# Minibinder swaps against N-acetylmuramoyl-L-alanine amidase

The starting design is a 77-residue minibinder that lays its second helix against a helix and an adjoining loop of the target, N-acetylmuramoyl-L-alanine amidase. Its fifth helix and tail reach neighboring loops. All structures here are computed, so every effect on binding is a prediction rather than a measurement.

Target sequence: MAGAKTWSKLGYETADEVTPGGRTIKKIILHCSATPEGEDYSIDTIDHSHKARNFSYYIDPDTKEKHYIGYHYIIKRDGTIVRCRPENVRGCHTSNHNYDSIGICYIGGCPARSVKDWNKQGKDTRTEAQKASINKLVRELKGKYGNPEVYGHRDFAAKACPSFDARTEFKNFK

Starting design: RRPSRSELEARLERHGISKDNSMAFFKSLLADYMENRGEDSDELVERIKTFDDMYEMMLSMDDDFMDAFDFMLFGPF

Computed backbone of the complex, before any changes:
């Protein structure tokens, strides 16, 4: 399979192509999973939801399996950085901004389930481990791609995601 | 509060979501949901072999689970 297929209107499934030599990255875009504080979620759950929503797939370079997760990185609540979509493959995370960006998603971003209407409001639920991991990853990516600017999903869409002001937080980040 | 089977199927069709993909998502979410509560999910997940099995399990799930299912599968959030 070459990773690309002819599309239809319903249930299109297509592979994003690997970009030889890498992609020009202008932005790092931070996301949250919009899930309740205190709960962790498996990569499988996110991947399955993205597959169900007809995201393009990529081929895992190690296992050769199809994966549909649209982020390049997931940050678990214990700070574990999970590499998902390869950096040289276009993401599926921010409409009109996937081409030139790296997408990083932390697990969280909503209040605990005990809070009334938890799923209708954002909260910066980043654990200290997640903050440390995001900072480390952003620093590495800035060094790799010529200091791309850091944004939150909210800078490009009418959303609370990533439930904190990433643009301000990372404005003079080193 | 729970959709009928036909309402769920119509919603899946409108969003271009196959029954198989919705079932795979449901099973993964169920496992996460139970493990967050310190419970083993294997027996319940194993009962789900068909879309009909999934739908019957859905009727027994609480509002917290269903809110997450709807939000993550159909939501713009």
């Amino acid at each position: 399979m070459a990773g690309a297929k002819t599309w239809s209107k319903l249930g299109y499934e297509t592979a994003d192509e690997v970009t030889p030599g890498g992609r020009t990255i202008k932005k790092i875009i931070l996301h949250c999973s919009a899930t309740p504080e205190g709960e962790d979620y498996s990569i499988d759950t996110i991947d399955h939801s993205h597959k169900a929503r007809n995201f393009s797939y990529y081929i895992d370079p190690d296992t050769k399996e199809k994966h549909y997760i649209g982020y390049h990185y997931i940050i678990k609540r214990d700070g574990t950085i999970v590499r998902c979509r390869p950096e040289n493959v276009r993401g599926c995370h921010t409409s009109n901004h996937n081409y030139d960006s790296i997408g990083i998603c932390y697990i969280g971003g909503c209040p605990a389930r005990s809070v009334k209407d938890w799923n209708k409001q954002g909260k910066d639920t980043r654990t200290e481990a997640q903050k440390a991991s995001i900072n480390k990853l952003v620093r590495e990516l800035k060094g790799k791609y010529g200091n791309p600017e850091v944004y939150g999903h909210r800078d490009f869409a009418a959303k609370a995601c990533p439930s904190f002001d990433a643009r301000t937080e990372f404005k003079n980040f080193k | 509060r729970r959709p009928s089977r036909s309402e769920l199927e119509a919603r899946l069709e409108r969003h271009g979501i196959s029954k198989d993909n919705s079932m795979a998502f449901f099973k993964s979410l169920l496992a996460d949901y139970m493990e967050n509560r310190g419970e083993d999910s294997d027996e319940l997940v194993e009962r789900i072999k068909t879309f009909d099995d999934m739908y019957e399990m859905m009727l027994s799930m609480d509002d917290d689970f269903m809110d997450a299912f709807d939000f993550m599968l159909f939501g713009p959030f």

Binder Phe25 rests on target Thr45, His48 and Ser49, while binder Asp32 hydrogen-bonds to target Ser42 and Thr45. Each trial modifies the reference, meaning the best design so far, and is compared with it. Swaps always refer to the binder.

Trial 1. G16A with D32L is predicted to be strongly unfavorable for binding. In the reference, the backbone of binder Gly16 hydrogen-bonds to target Asn54, and binder Asp32 bonds to target Ser42 and Thr45. The variant cannot be placed reliably on the target. Leucine lacks aspartate's polar group, and alanine may restrict the loop, but their effects cannot be separated. The starting design remains the reference.

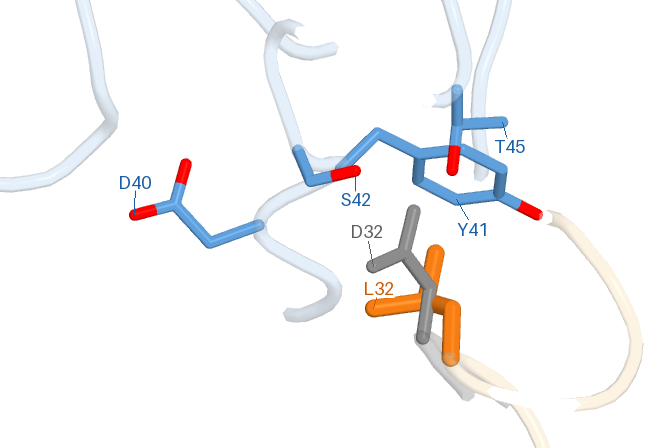
D32L beside target Tyr41, Ser42 and Thr45, with the old side chain gray, the new one orange and target residues blue. Here and below, any dashes link polar atoms that lie close in one sampled model; the text goes by what most predictions agree on, which may be fewer bonds.

Trial 2. In the F25L variant, predicted recognition of the target improves over the reference. Leucine keeps the contacts with target His48 and Ser49, though not Thr45 in this model. Binder Ala24 now rests against target His48, and binder Met72 gains a backbone hydrogen bond to target Ser49. A smaller hydrophobic side chain may let the helices settle closer. F25L is carried forward.

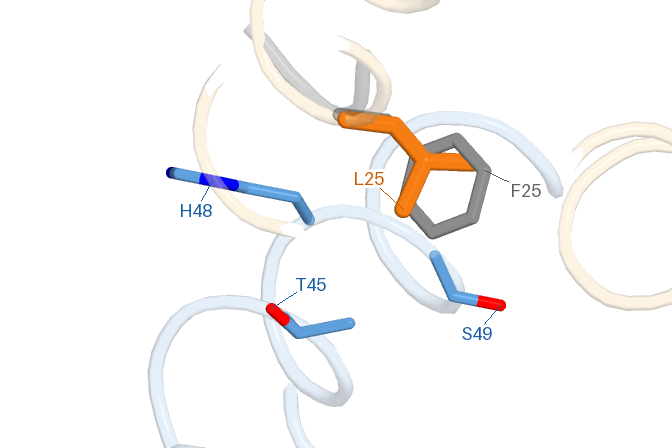
F25L with target Thr45, His48 and Ser49.

Trial 3. Y33W and F71L, compared with the reference, produce tighter predicted binding. Binder Tyr33 only grazes target Arg113, whereas tryptophan lies against it, plausibly because a broader ring suits arginine's flat charged end. Binder position 71 trades target Ala34 for Asn119. Nearby, binder Asp64 and Ala68 gain contacts with target Trp118, and binder Asp67 with target Asn119. Both swaps are kept, and neither can be credited alone.

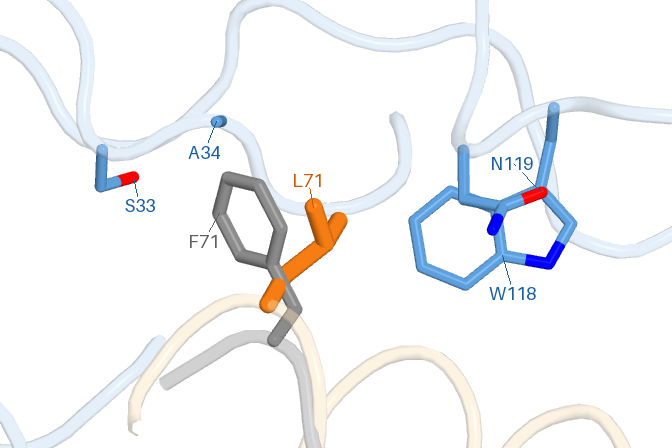
F71L with target Ala34, Trp118 and Asn119.

Trial 4. For L25Q with L29Q, the computed effect on binding is highly unfavorable. In the reference, the two leucines together cover target Tyr41, Thr45, His48 and Ser49; with glutamines, no dependable bound arrangement emerges. Burying two polar amides on this patch probably costs too much in lost contact with water. Both swaps are dropped.

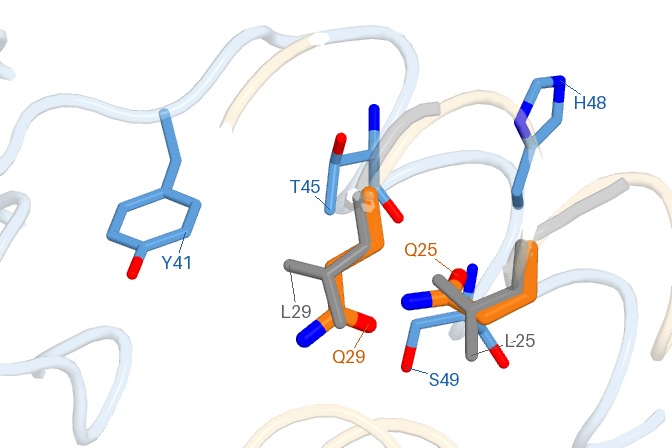
L25Q and L29Q with target Tyr41, Thr45, His48 and Ser49.

Trial 5. The D64S variant is expected to recognize the target better than the reference does. Aspartate touches target Arg113 and hydrogen-bonds to Trp118, while serine bonds to Arg113 through both backbone and side chain. A short hydroxyl seems to fit this spot better than a carboxylate, despite the positive charge opposite. D64S joins the reference.

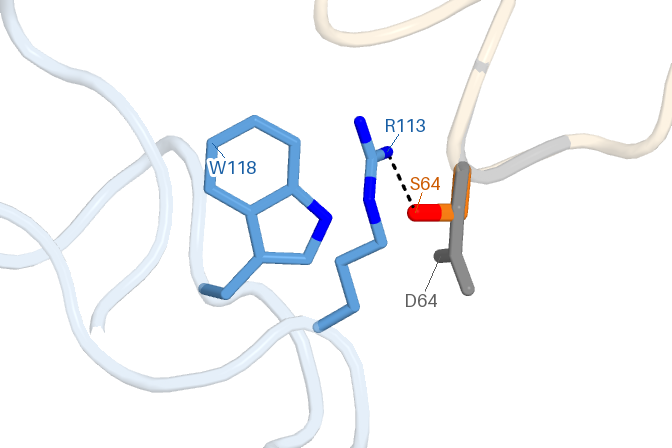
D64S with target Arg113 and Trp118.

Trial 6. N21Q and N36Y produce much looser predicted binding than the reference. At binder position 21, glutamine still touches target Ala52 but loses Lys51. At position 36, tyrosine stays against target Glu39 but loses the hydrogen bond to the backbone of Asp40. A new backbone bond from binder Phe77 to target Lys159 does not compensate. Asparagine's short reach may matter at either site, and both asparagines stay.

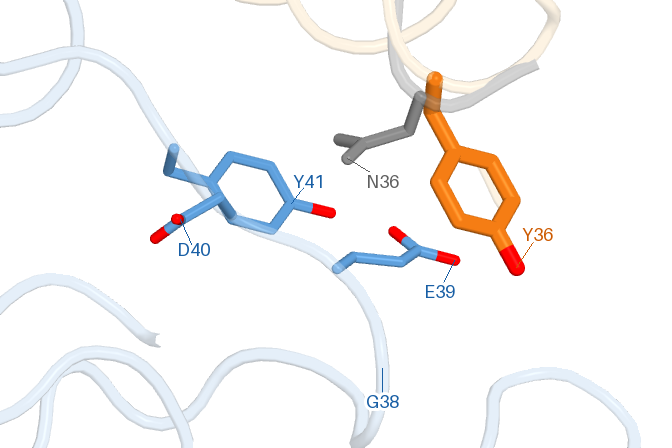
N36Y with target Glu39, Asp40 and Tyr41.

Trial 7. F65L with F77W is modeled as roughly neutral for binding. Binder position 65 only brushes target Arg113 with either residue. In the tail, tryptophan keeps target Ala34 and Cys161 and adds Cys32, Gly122 and Ala160, but the backbone bond to target Arg53 goes, as does the contact of binder Pro76 with target Lys159. Gains and losses may cancel. The reference is unchanged.

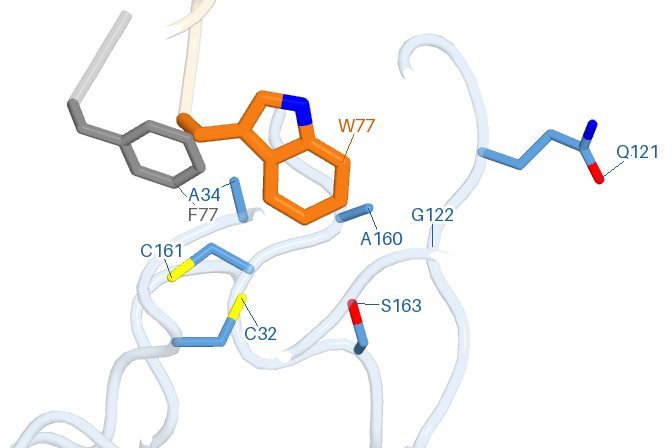
F77W with target Cys32, Ala34, Gly122, Ala160 and Cys161.

Trial 8. With A68L and F77K, predicted recognition is better than in the reference. Binder Ala68 touches only target Trp118, while leucine also reaches Thr35 and Tyr41. Binder Lys77 gives up phenylalanine's contacts with target Ala34, Arg53 and Cys161, and neighboring tail contacts disappear too. Filling the space by two target aromatics plausibly outweighs releasing the tail, although neither swap is tested alone. Both are carried forward.

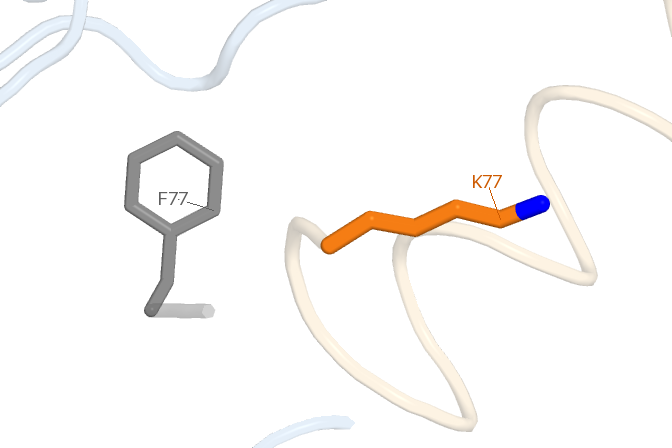
F77K, with the old binder laid onto the new pose and no target residue near enough to draw.

Trial 9. L29A and K77H give predicted binding about equivalent to the reference. Alanine loses leucine's packing against target Tyr41 and scarcely reaches Thr45, and histidine merely skims target Lys159. Binder Trp33 and Arg37 gain contacts with target Arg113, which may offset the loss, while the bonds of binder Ser64 rearrange. Neither swap is kept.

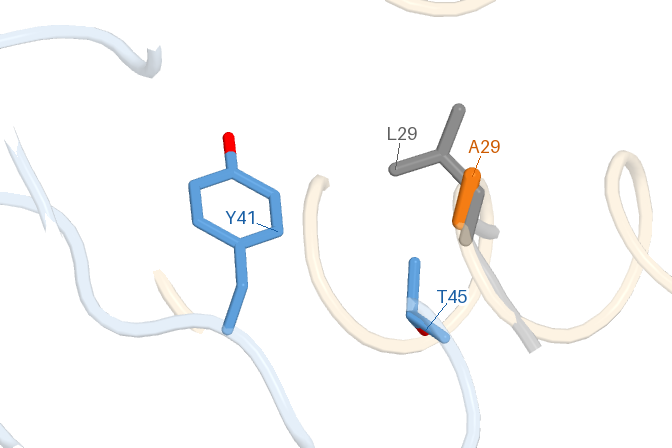
L29A with target Tyr41 and Thr45.

Trial 10. D32S with G75E has an unfavorable predicted effect on binding. Serine preserves the hydrogen bonds to target Ser42 and Thr45 but no longer packs against Ser42. Binder Ser28 loses its side-chain bond to target Thr45 while gaining contact with His48. Binder position 75 hardly meets target Arg53 before or after. These small shifts do not clearly explain the result, and the reference stands.

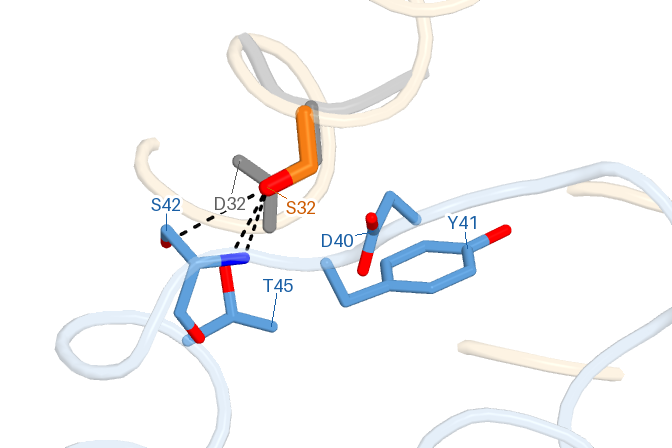
D32S with target Tyr41, Ser42 and Thr45.

Trial 11. In the M72I variant, modeled recognition is poorer than in the reference. The backbone bond to target Ser49 survives, but binder positions 72 and 29 both lose contact with target Thr45, and binder Ser64 loses a bond to target Arg113. Isoleucine, which branches close to the backbone, may fit less easily than flexible methionine. Met72 stays.

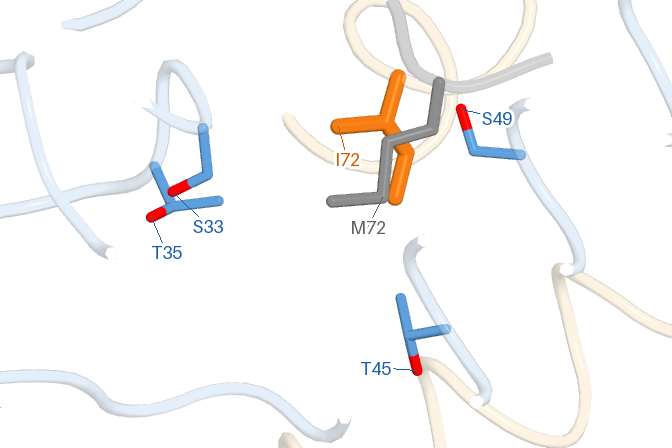
M72I with target Ser33, Thr35, Thr45 and Ser49.

Trial 12. A31R, set against the reference, yields essentially equivalent computed binding. Neither alanine nor arginine makes a lasting contact with the target, which probably explains the tolerance for added size and charge. The swap is not adopted.

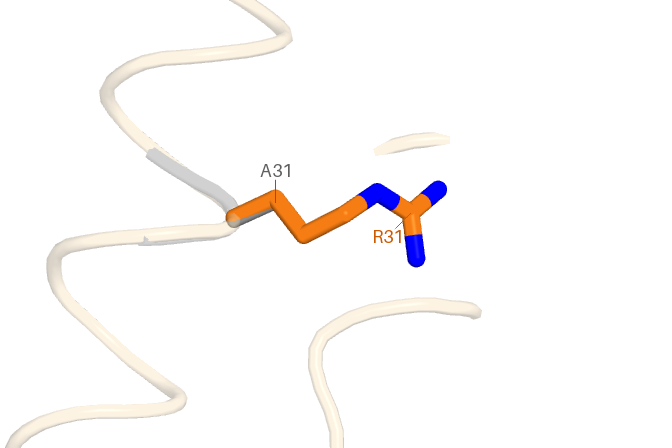
A31R, with no target residue near enough to draw.

Trial 13. For D32A with M72Y, the expected effect on binding is about neutral. Alanine keeps contact with target Tyr41 but loses aspartate's hydrogen bonds. Tyrosine leaves target Thr45, packs against Ser49 and bonds to the backbone of Ser33. Binder Trp33 and Arg37 also gain contacts, while Ala24 and Ser28 lose some. The gains may mask a cost of D32A, but the aspartate's bonds appear dispensable in this pairing. The reference is retained.

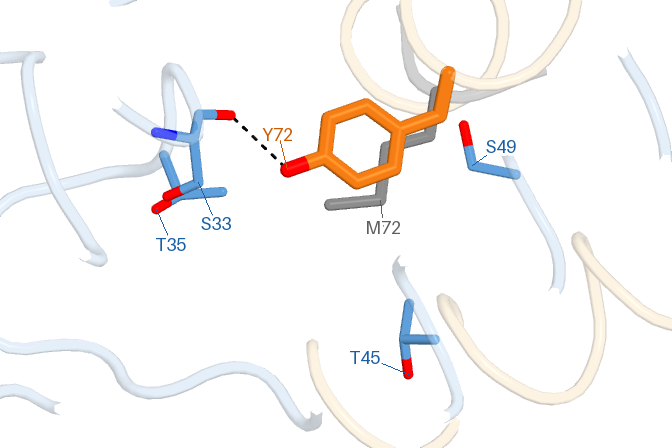
M72Y with target Ser33, Thr35, Thr45 and Ser49.

Trial 14. In the K77H variant, predicted recognition roughly equals that of the reference. Neither lysine nor histidine holds on to the target, and lysine stays. This suggests that L29A is also close to neutral in trial 9, rather than rescued by its partner.

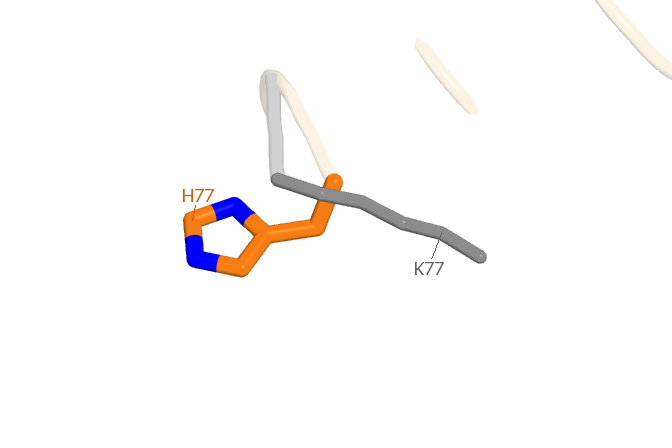
K77H, with the old binder laid onto the new pose and no target residue within drawing range.

Trial 15. S28H produces modeled binding on a par with the reference. Histidine replaces serine's side-chain hydrogen bonds to target Thr45 and His48 with packing across Asp44, Thr45 and His48. Binder Ala24 loses its contacts with target His48. The wider packing may balance these losses. The swap is not carried forward.

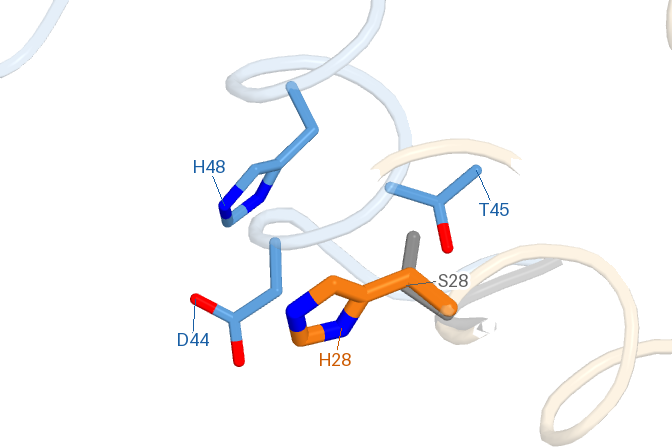
S28H with target Asp44, Thr45 and His48.

The best design comes from trial 8 and carries F25L, Y33W, D64S, A68L, F71L and F77K. It is predicted to bind far better than the start, with a confidently modeled interface.

Final design: RRPSRSELEARLERHGISKDNSMALFKSLLADWMENRGEDSDELVERIKTFDDMYEMMLSMDDSFMDLFDLMLFGPK

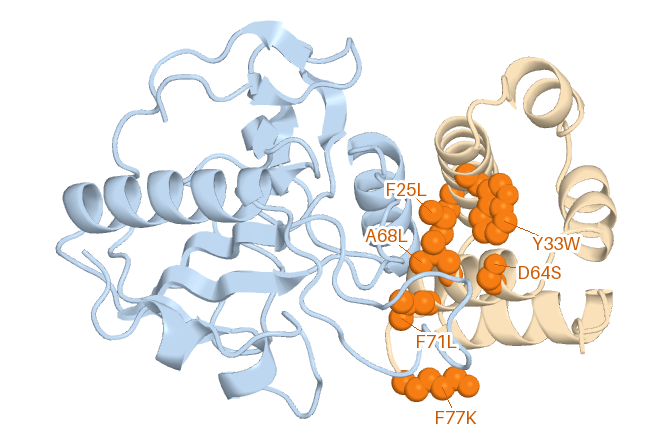
The final complex, with the target pale blue, the binder pale orange and side chains that differ from the start as orange spheres.

The predictions favor a binder that covers the target's Tyr41 and the helix around Thr45 while also reaching its Arg113 and Trp118. On binder helix 2, that means leucine rather than phenylalanine at 25 and short polar residues at 21, 32 and 36. Tryptophan at 33 is favored together with leucine at 71. On helix 5, the preference is for a small hydroxyl at 64, methionine rather than isoleucine at 72, and hydrophobic leucine at 68, tested only alongside F77K. Binder positions 28, 31 and 77 tolerate the swaps tried, and 29 accepts alanine.

The predictions argue most strongly against making 25 and 29 both polar, enlarging both Asn21 and Asn36, or combining G16A with D32L. D32S with G75E is also disfavored, though less severely.